The target was a bacterial cytidyltransferase.

Target sequence: MKVICMIPARLGSQRLRQKNLRTINGVPLFALAVRKALAAGVFDEVWANTESDELGRLALSEGALFHKRPEKLADNAATSEDFVYEFLTHHQCDYVVQLHSIAPLLSAGEINGFTQFLAESGCDTLLSVEEIILECLFDGSPVNFTFDRKENSQDLKPVSKIAWSITGWKRETYIKAYESGGCGTYSGVVKSFPLQKYSAHVIKTEEDLMIAETLYSLHRGQT

Starting minibinder sequence: MTPEEKMEKIREMAEEVIEKGPENLREMIRELLEVRRRMRRTGGGTPEDIKRNAILVDEIAAHGEDGALFLRYEIPKLERLERELQ

Co-folded model of the target and the binder:
Amino acid sequence: MKVICMIPARLGSQRLRQKNLRTINGVPLFALAVRKALAAGVFDEVWANTESDELGRLALSEGALFHKRPEKLADNAATSEDFVYEFLTHHQCDYVVQLHSIAPLLSAGEINGFTQFLAESGCDTLLSVEEIILECLFDGSPVNFTFDRKENSQDLKPVSKIAWSITGWKRETYIKAYESGGCGTYSGVVKSFPLQKYSAHVIKTEEDLMIAETLYSLHRGQT
Amino acid sequence: MTPEEKMEKIREMAEEVIEKGPENLREMIRELLEVRRRMRRTGGGTPEDIKRNAILVDEIAAHGEDGALFLRYEIPKLERLERELQ
């Protein structure tokens, strides 16, 4: 069984300037993602998937491999499904794990456990989630409770929010779904994997980066 | 091989792997292997085993280069051999 990691990145980011090169304690987010993927000890190969030679060289310097993404798959019109499909057609594996750099608090041990669950649970797609154990409404209607009674929080069924920080696919199932004109992202049997609370934090803004840096310092301690 | 002979071989292989690891991590490595066996038997693991696996992997990886190399090469090799015997 062959399991590979793909770390997607592009140099241009609309919300946070050059997000993949922003740092936590002097380490670029992209380099941190590569380091964690290698430290997880579960991947046969770790690949950067990027159009940027700069990000590719950074990945190589950290001990990962470089998949040069075609430029047409790096513009704003390309979908994530397109560049995942293109990657999978060039790399043989049983499973691929997409790891984003925007969740720096996701640990190597969580990546390890996610990858094992992907391989063992009989799923084709594994989505990382944050579990919300509170009353949730959708368009004014209850999702995980009823207006008939107030329940204790511990008796609520959680609602899962997809984090997108780490995602897993069975290669064959993804490719077949994509080529048939279907949805590769939610292909086959879909399951979810709950992350620890802070591990689900993603960086989209300057404020998110400040929060992540603060939490990273508390968990890692200071040298 | 009988089921008993398979179990004994699995135990022997696991102890050989544990002896290759850093002496101060041997108990953590032994626990990790048991947690990961439960995760395989339960189709990916219970929430408690998933959490414990993450903690043990993080601790072993943080031990430095010896721990990280052990996770990357020795444990996957053992787990592959264990699956082939079962």
């Amino acid at each position: 069984m062959k399991v590979i990691c793909m770390i997607p990145a592009r140099l241009g980011s609309q919300r946070l300037r050059q997000k993949n090169l922003r740092t936590i304690n002097g380490v670029p987010l992209f380099a941190l993602a590569v380091r964690k993927a290698l430290a997880a000890g579960v991947f046969d190969e770790v690949w950067a998937n990027t159009e940027s030679d700069e990000l590719g060289r950074l990945a190589l310097s950290e001990g990962a491999l470089f998949h040069k993404r075609p430029e047409k798959l790096a513009d704003n019109a390309a979908t994530s499904e397109d560049f995942v499909y293109e990657f999978l057609t060039h790399h043989q594996c049983d499973y691929v794990v997409q790891l984003h750099s925007i969740a720096p608090l996701l640990s190597a041990g969580e990546i390890n456990g996610f990858t094992q669950f992907l391989a063992e649970s009989g799923c084709d797609t594994l989505l990382s989630v944050e579990e919300i154990i509170l009353e949730c409404l959708f368009d004014g209607s209850p999702v995980n409770f009823t207006f008939d009674r107030k329940e204790n929080s511990q008796d609520l069924k959680p609602v899962s929010k997809i984090a997108w920080s780490i995602t897993g696919w069975k290669r064959e199932t993804y490719i077949k779904a994509y080529e048939s004109g279907g949805c590769g992202t939610y292909s086959g049997v879909v399951k979810s994997f709950p992350l620890q609370k802070y591990s689900a934090h993603v960086i989209k803004t300057e404020e998110d980066l400040m929060i992540a840096e603060t939490l990273y310092s508390l968990h890692r301690g200071q040298t | 091989m009988t089921p008993e002979e398979k179990m004994e071989k699995i135990r022997e292989m696991a102890e050989e792997v544990i002896e290759k690891g850093p002496e101060n991590l041997r108990e953590m490595i032994r626990e990790l292997l048991e947690v990961r066996r439960r995760m395989r038997r339960t189709g990916g693991g219970t929430p408690e085993d998933i959490k414990r696996n993450a903690i043990l992997v993080d601790e072993i990886a943080a031990h430095g280069e010896d721990g990280a190399l052990f996770l990357r090469y020795e444990i996957p090799k053992l787990e592959r051999l264990e699956r082939e015997l079962q």

All structures and binding outcomes described here came from computational prediction, and none was measured experimentally.

The first mutant carried the binder mutations M39Q and L71N and scored far below the starting design, which served as the template. In the template, M39 in helix 2 lay against target Q116, while L71 in helix 4 only grazed target A39 and G41. The mutant could not be placed on the target with confidence. Both mutations exchanged a hydrophobic side chain for an amide, which may have weakened packing at the interface or within the binder, but their effects could not be separated.

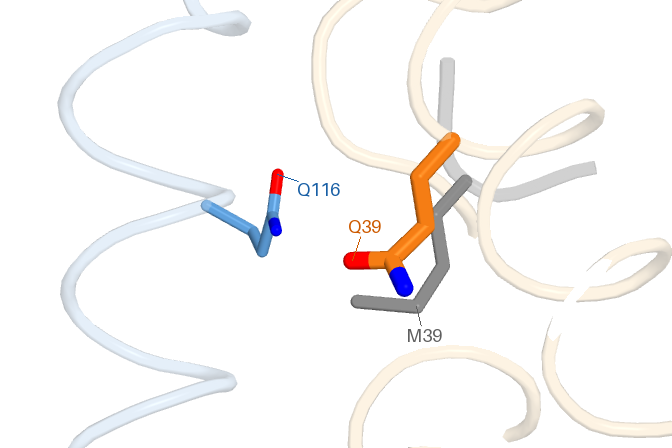
The M39Q mutation beside target Q116, with the old side chain in gray, the new one in orange and target residues in blue. Only one of the repeated predictions is pictured each time, with dashes for its possible hydrogen bonds; the text counts only contacts that most of the models share.

R40F was predicted to be strongly deleterious. Binder R40, in helix 2, had rested against target E120, and with phenylalanine in its place no reliable complex emerged. An aromatic ring offers neither charge nor a conventional hydrogen bond donor to a carboxylate, so it was plausibly a poor neighbor for this acidic residue.

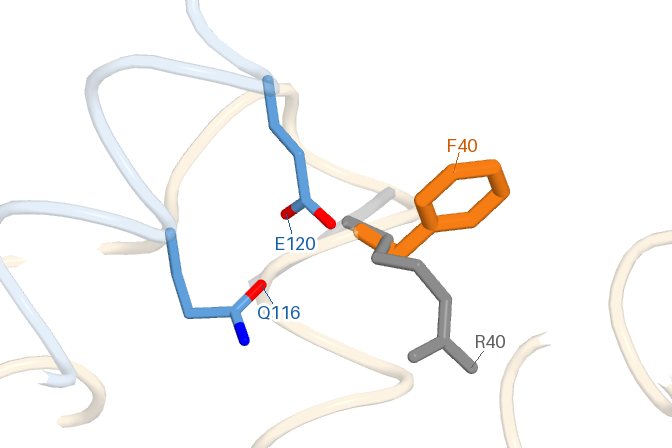
R40F shown with target Q116 and E120.

The G44A mutant also scored far below the template. Binder G44 sat in the loop between helices 2 and 3, making only marginal contact with target F117 and E120, yet adding a methyl group left the binding mode uncertain. So light a contact did not explain the loss. The loop may have needed a backbone conformation that glycine adopts more readily than other residues.

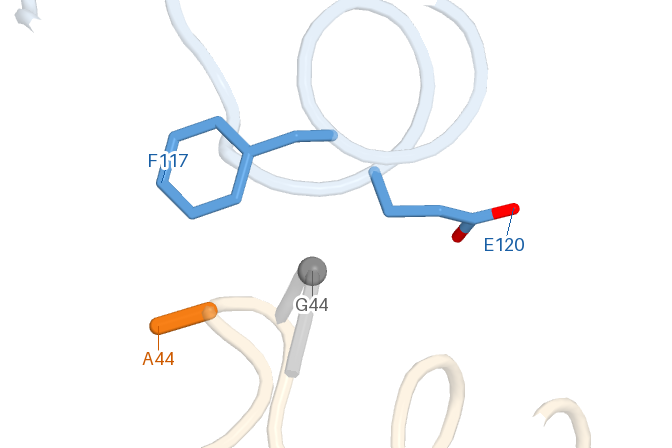
G44A, overlaid on the template's pose, near target F117 and E120.

Combining G44L with L71K gave a mutant that scored far below the template. The native residues had only brushed the target, binder G44 at F117 and E120 and binder L71 at A39 and G41, and the mutant had no dependable docked structure. Given the G44A result, loss of the glycine could have been sufficient. Any further cost of placing a charge at position 71 remained unknown.

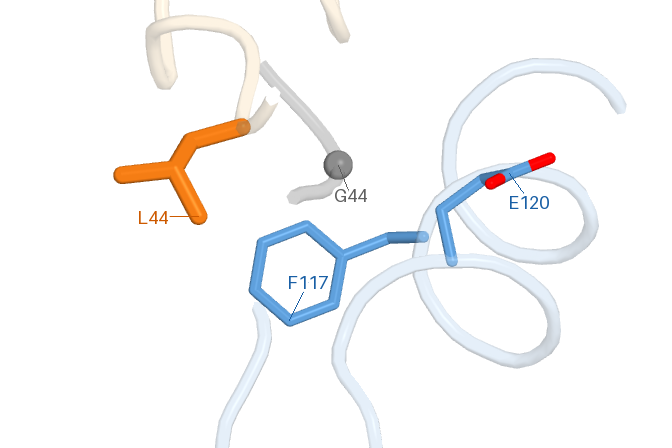
G44L, overlaid on the template's pose, near target F117 and E120.

K51F and D58S, both in binder helix 3, were together predicted to be highly deleterious. K51 had been at the fringe of the interface near target Q196, whereas D58 had formed hydrogen bonds with target S107 and the backbone of G109. The mutant's position on the target was unresolved. An aspartate is well suited to accepting hydrogen bonds at the beginning of a helix, as here, and the shorter, neutral serine may have been unable to substitute, although K51F could also have contributed.

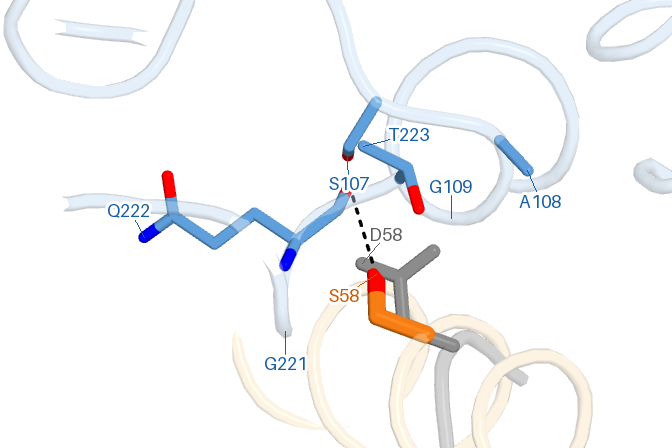
D58S shown with target S107, A108 and G109.

The P76R mutant scored above the template. Proline at this position in binder helix 4 had scarcely reached target G41. Arginine extended along target V42 and formed a salt bridge with target D44, engaging the loop that contains these residues. The gain probably reflected this longer reach, and removing a proline may also have made the helix more regular. This mutant became the template.

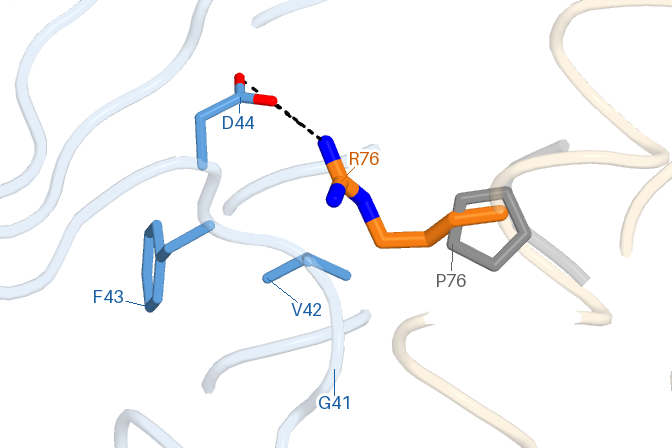
P76R beside the target loop of G41, V42, F43 and D44.

V57E paired with R76K was predicted to be strongly deleterious. Binder V57, in helix 3, had been seated against target G109 and N112, and binder R76 had supplied the contacts with target V42 and D44. No trustworthy arrangement was obtained for the mutant. Lysine preserved the positive charge, so the likelier cause was the glutamate, which put a carboxylate where a compact hydrophobic group had covered the target helix.

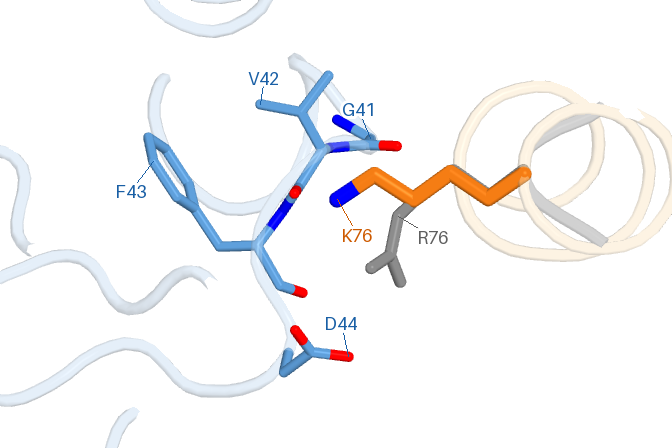
R76K, overlaid on the template's pose, with target G41, V42, F43 and D44.

With M39P, the design scored far below the template. The contact between binder M39 and target Q116 gave way to a complex that could not be modelled confidently. Proline lacks both the reach of methionine and a backbone NH, so it may have distorted helix 2 as well as removing the contact.

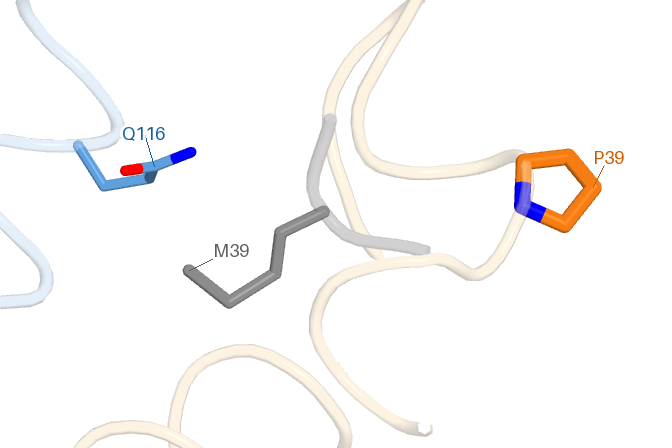
M39P, overlaid on the template's pose, next to target Q116.

The double mutation E74K and R76E, in binder helix 4, was predicted to be markedly deleterious. E74 had made no consistent contact with the target, but K74 took over the contact with target V42 and the salt bridge with target D44. E76, in turn, retained only a glancing contact with target M1, and the salt bridge between binder R83 and target E120 disappeared. These changes suggested that helix 4 had shifted, perhaps because a glutamate at position 76 was repelled by target D44. Recreating the salt bridge from another position did not preserve the predicted binding.

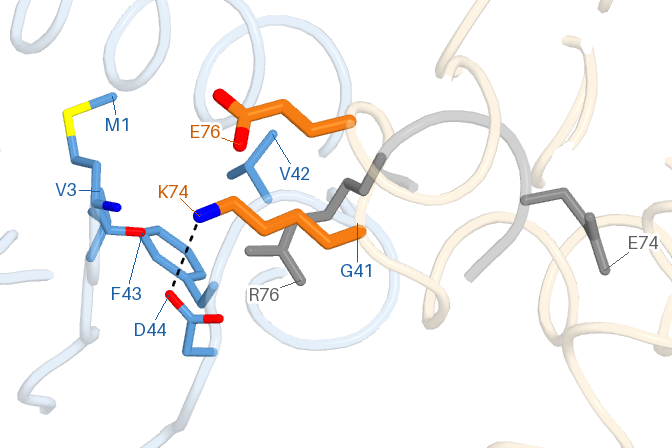
R76E and E74K shown with target M1, V3 and the loop from G41 to D44.

The K51I mutant scored below the template. Lysine and isoleucine at this binder position both made only slight contact with target Q196, so the contacts did not account for the difference. A β-branched hydrophobic residue may simply have been less suitable than lysine at this peripheral helical site.

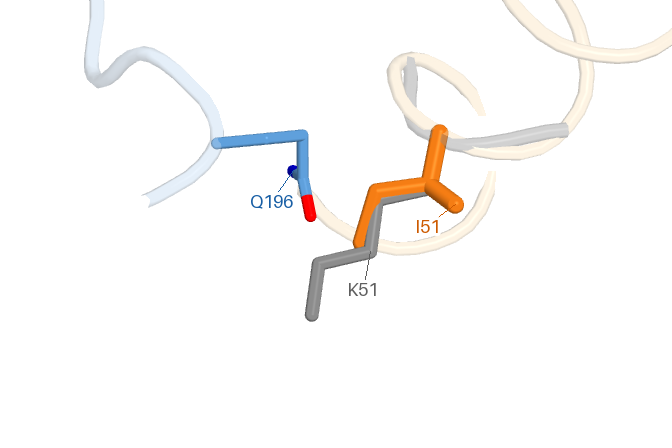
K51I near target Q196.

R40I and D58N together scored far below the template. Binder R40 had adjoined target E120, and binder D58 had been hydrogen bonded to target S107 and the backbone of A108 and G109. The mutant yielded no convincing complex. Either mutation could have been responsible: isoleucine placed another hydrophobic group by the glutamate, while asparagine removed the charge and replaced one acceptor oxygen with a donor group, a poor match for backbone NH groups.

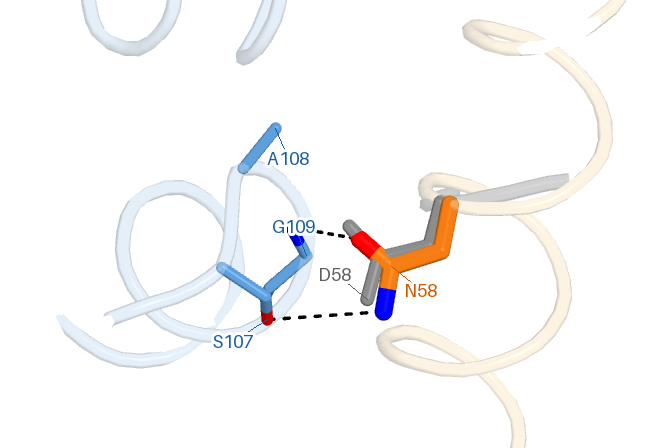
D58N shown with target S107, A108 and G109.

R76K on its own was predicted to be neutral, and the template was retained. Like arginine, the binder's lysine contacted target V42 and formed a salt bridge with target D44, and it also lay against target F43 and D44. The two long, basic residues therefore appeared interchangeable here. This result pointed to V57E as the main cause of the loss in the earlier V57E and R76K mutant.

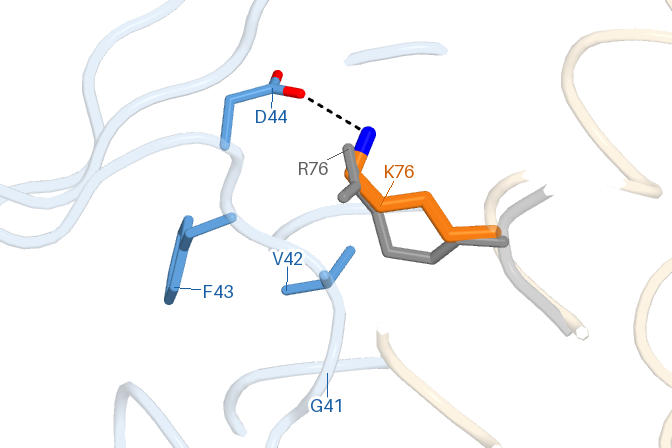
R76K beside target G41, V42, F43 and D44.

A mutant with A54Q and A61I, both in binder helix 3, scored about level with the template and was not carried forward. Q54 kept the alanine's contacts with target G109 and E110 and additionally reached target Q196. I61 sat against target A39, as alanine had. Elsewhere, binder R72 came into contact with target L38, and binder R76 drew up against target D44. Both larger side chains were thus accommodated, but the extra contacts brought no net predicted benefit.

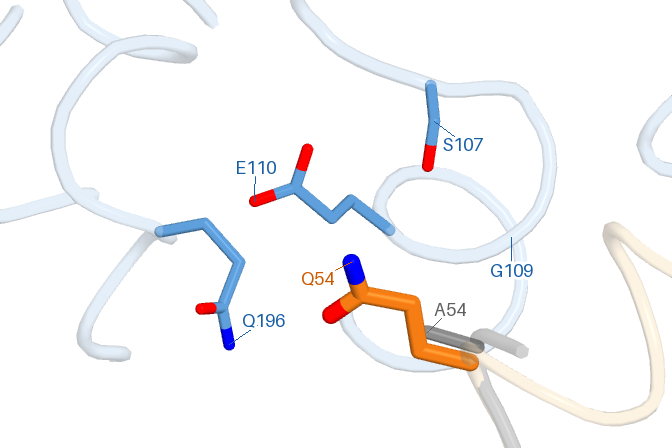
A54Q shown with target S107, G109, E110 and Q196.

A61N combined with R83W was predicted to be beneficial. Binder N61 maintained the contact with target A39 and added a hydrogen bond to its backbone, which the methyl group of alanine could not provide. In helix 4, R83 had formed a salt bridge with target E120, whereas W83 laid its ring against target M1. Binder R36 also picked up a backbone hydrogen bond with target Q116. The new polar contact, the hydrophobic contact or both may have outweighed the lost salt bridge. Both mutations entered the template.

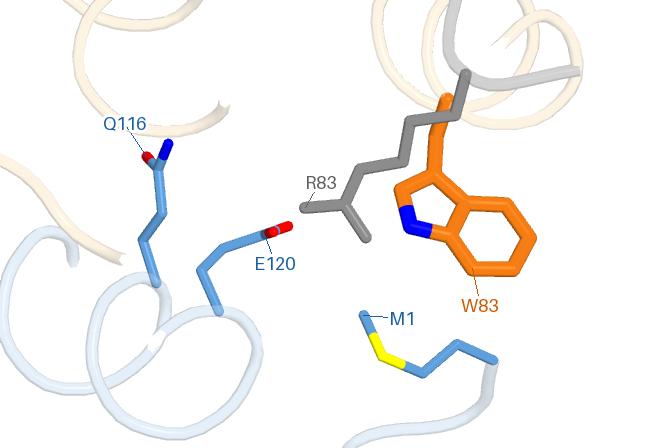
R83W shown with target M1, Q116 and E120.

The mutant bearing R36Q and R76F scored above the template. In binder helix 2, R36 had been hydrogen bonded to target N112 and Q116, which Q36 touched only lightly. F76 gave up the arginine's salt bridge with target D44 and its hydrogen bond to the backbone of target V42, and instead spread across target V42, F43 and D44. Other binder residues in helix 4 became engaged: E79 formed a hydrogen bond with target Q116, R80 formed one with the backbone of target V42, and W83 met target A119. Closer seating of this helix may have explained the gain, though neither mutation was tested alone. A positive charge at position 76 was evidently dispensable, and this mutant became the template.

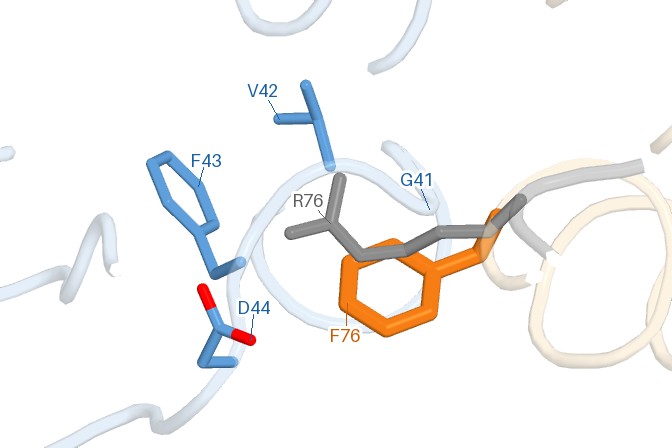
R76F beside target G41, V42, F43 and D44.

R40M was predicted to be severely deleterious. Binder R40 had still been in contact with target E120, and the methionine mutant could not be docked with any certainty. Because methionine is long and flexible like arginine, the result suggested that shape alone was insufficient. Together with R40F and the mutant containing R40I, it indicated that hydrophobic side chains were poorly suited to this site.

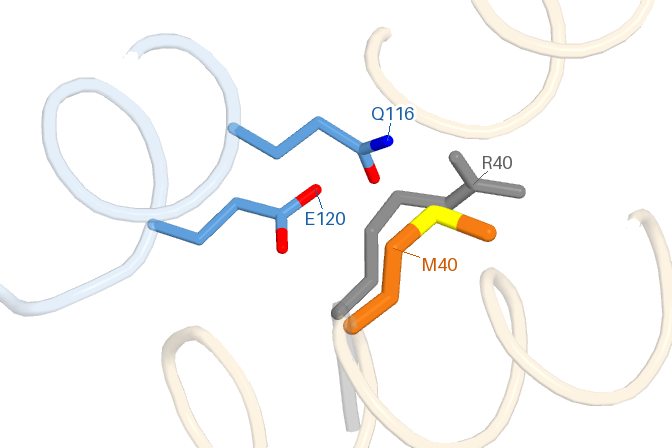
R40M shown with target Q116 and E120.

The A54L mutant scored well below the template, by a large margin. Binder A54 had fitted against target G109 and E110, and leucine left the complex poorly defined. Size alone was an unlikely explanation, since glutamine had been tolerated alongside A61I in an earlier template. Leucine's branched, nonpolar end may have crowded the target helix or sat unfavorably beside E110, whereas glutamine could extend toward target Q196.

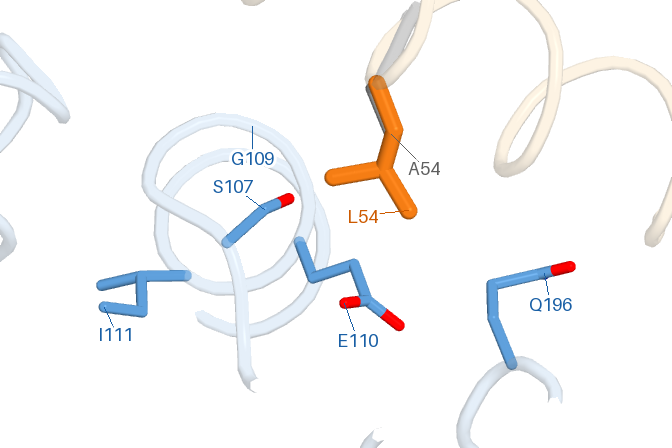
A54L, overlaid on the template's pose, with target S107, G109, E110, I111 and Q196.

R40Q together with E79R was predicted to be beneficial. Binder Q40 preserved the contact with target E120, which suggested that this position needed a polar side chain but not necessarily a charged one. In helix 4, R79 lost the glutamate's hydrogen bond to target Q116 and only skimmed Q116 and E120. Binder Q36 now formed a hydrogen bond with target N112 and rested against Q116, while binder W83 lost a hydrogen bond to target E120. Replacing an acid with a base near E120 may have improved the local electrostatics, but the individual contributions were not resolved. Both mutations were kept.

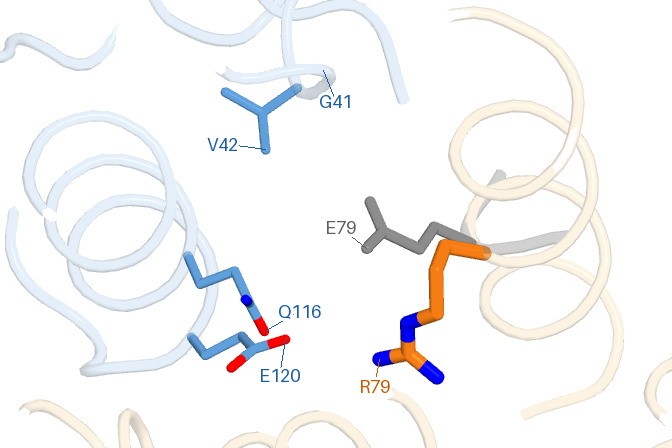
E79R shown with target G41, V42, Q116 and E120.

This mutant was the best design overall. It scored far above the starting design, had a confidently predicted interface, and differed from the start by R36Q, R40Q, A61N, P76F, E79R and R83W.

Final minibinder sequence: MTPEEKMEKIREMAEEVIEKGPENLREMIRELLEVQRRMQRTGGGTPEDIKRNAILVDEINAHGEDGALFLRYEIFKLRRLEWELQ

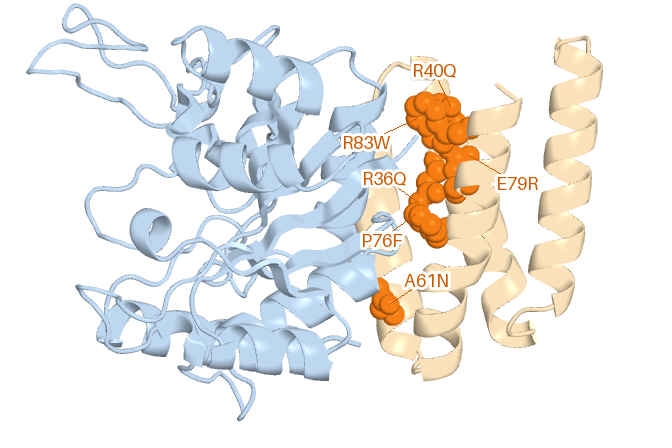
The final complex, with the target in pale blue, the binder in pale orange and side chains that differ from the start as orange spheres.

Overall, the predictions favored a binder that covered the target helix from G109 to E120 with helices 2 and 3, and the target loop from G41 to D44 with helix 4. In binder helix 3, the favored design kept hydrophobic I50 against target F117 and F193, small A54 and compact V57 over target G109, and hydrogen bonds from N53 to target N112, from D58 to target S107 and G109, and from N61 to the backbone of target A39. In helix 2, it had Q36 and M39 at target Q116 and a polar residue, glutamine or arginine, at position 40 beside target E120. In helix 4, the predictions favored a long basic or aromatic side chain at position 76. The best combination placed F76 on the target loop, R80 in a salt bridge with target D44, R72 against target L38, and W83 against target M1, A119 and E120.

The predictions disfavored hydrophobic residues at binder position 40, replacement of G44, proline at 39, isoleucine at 51, leucine at 54 and, by inference, glutamate at 57. Mutants that replaced D58 or L71, or placed glutamate at 76, also scored far lower, although each carried a second mutation that may have shared responsibility.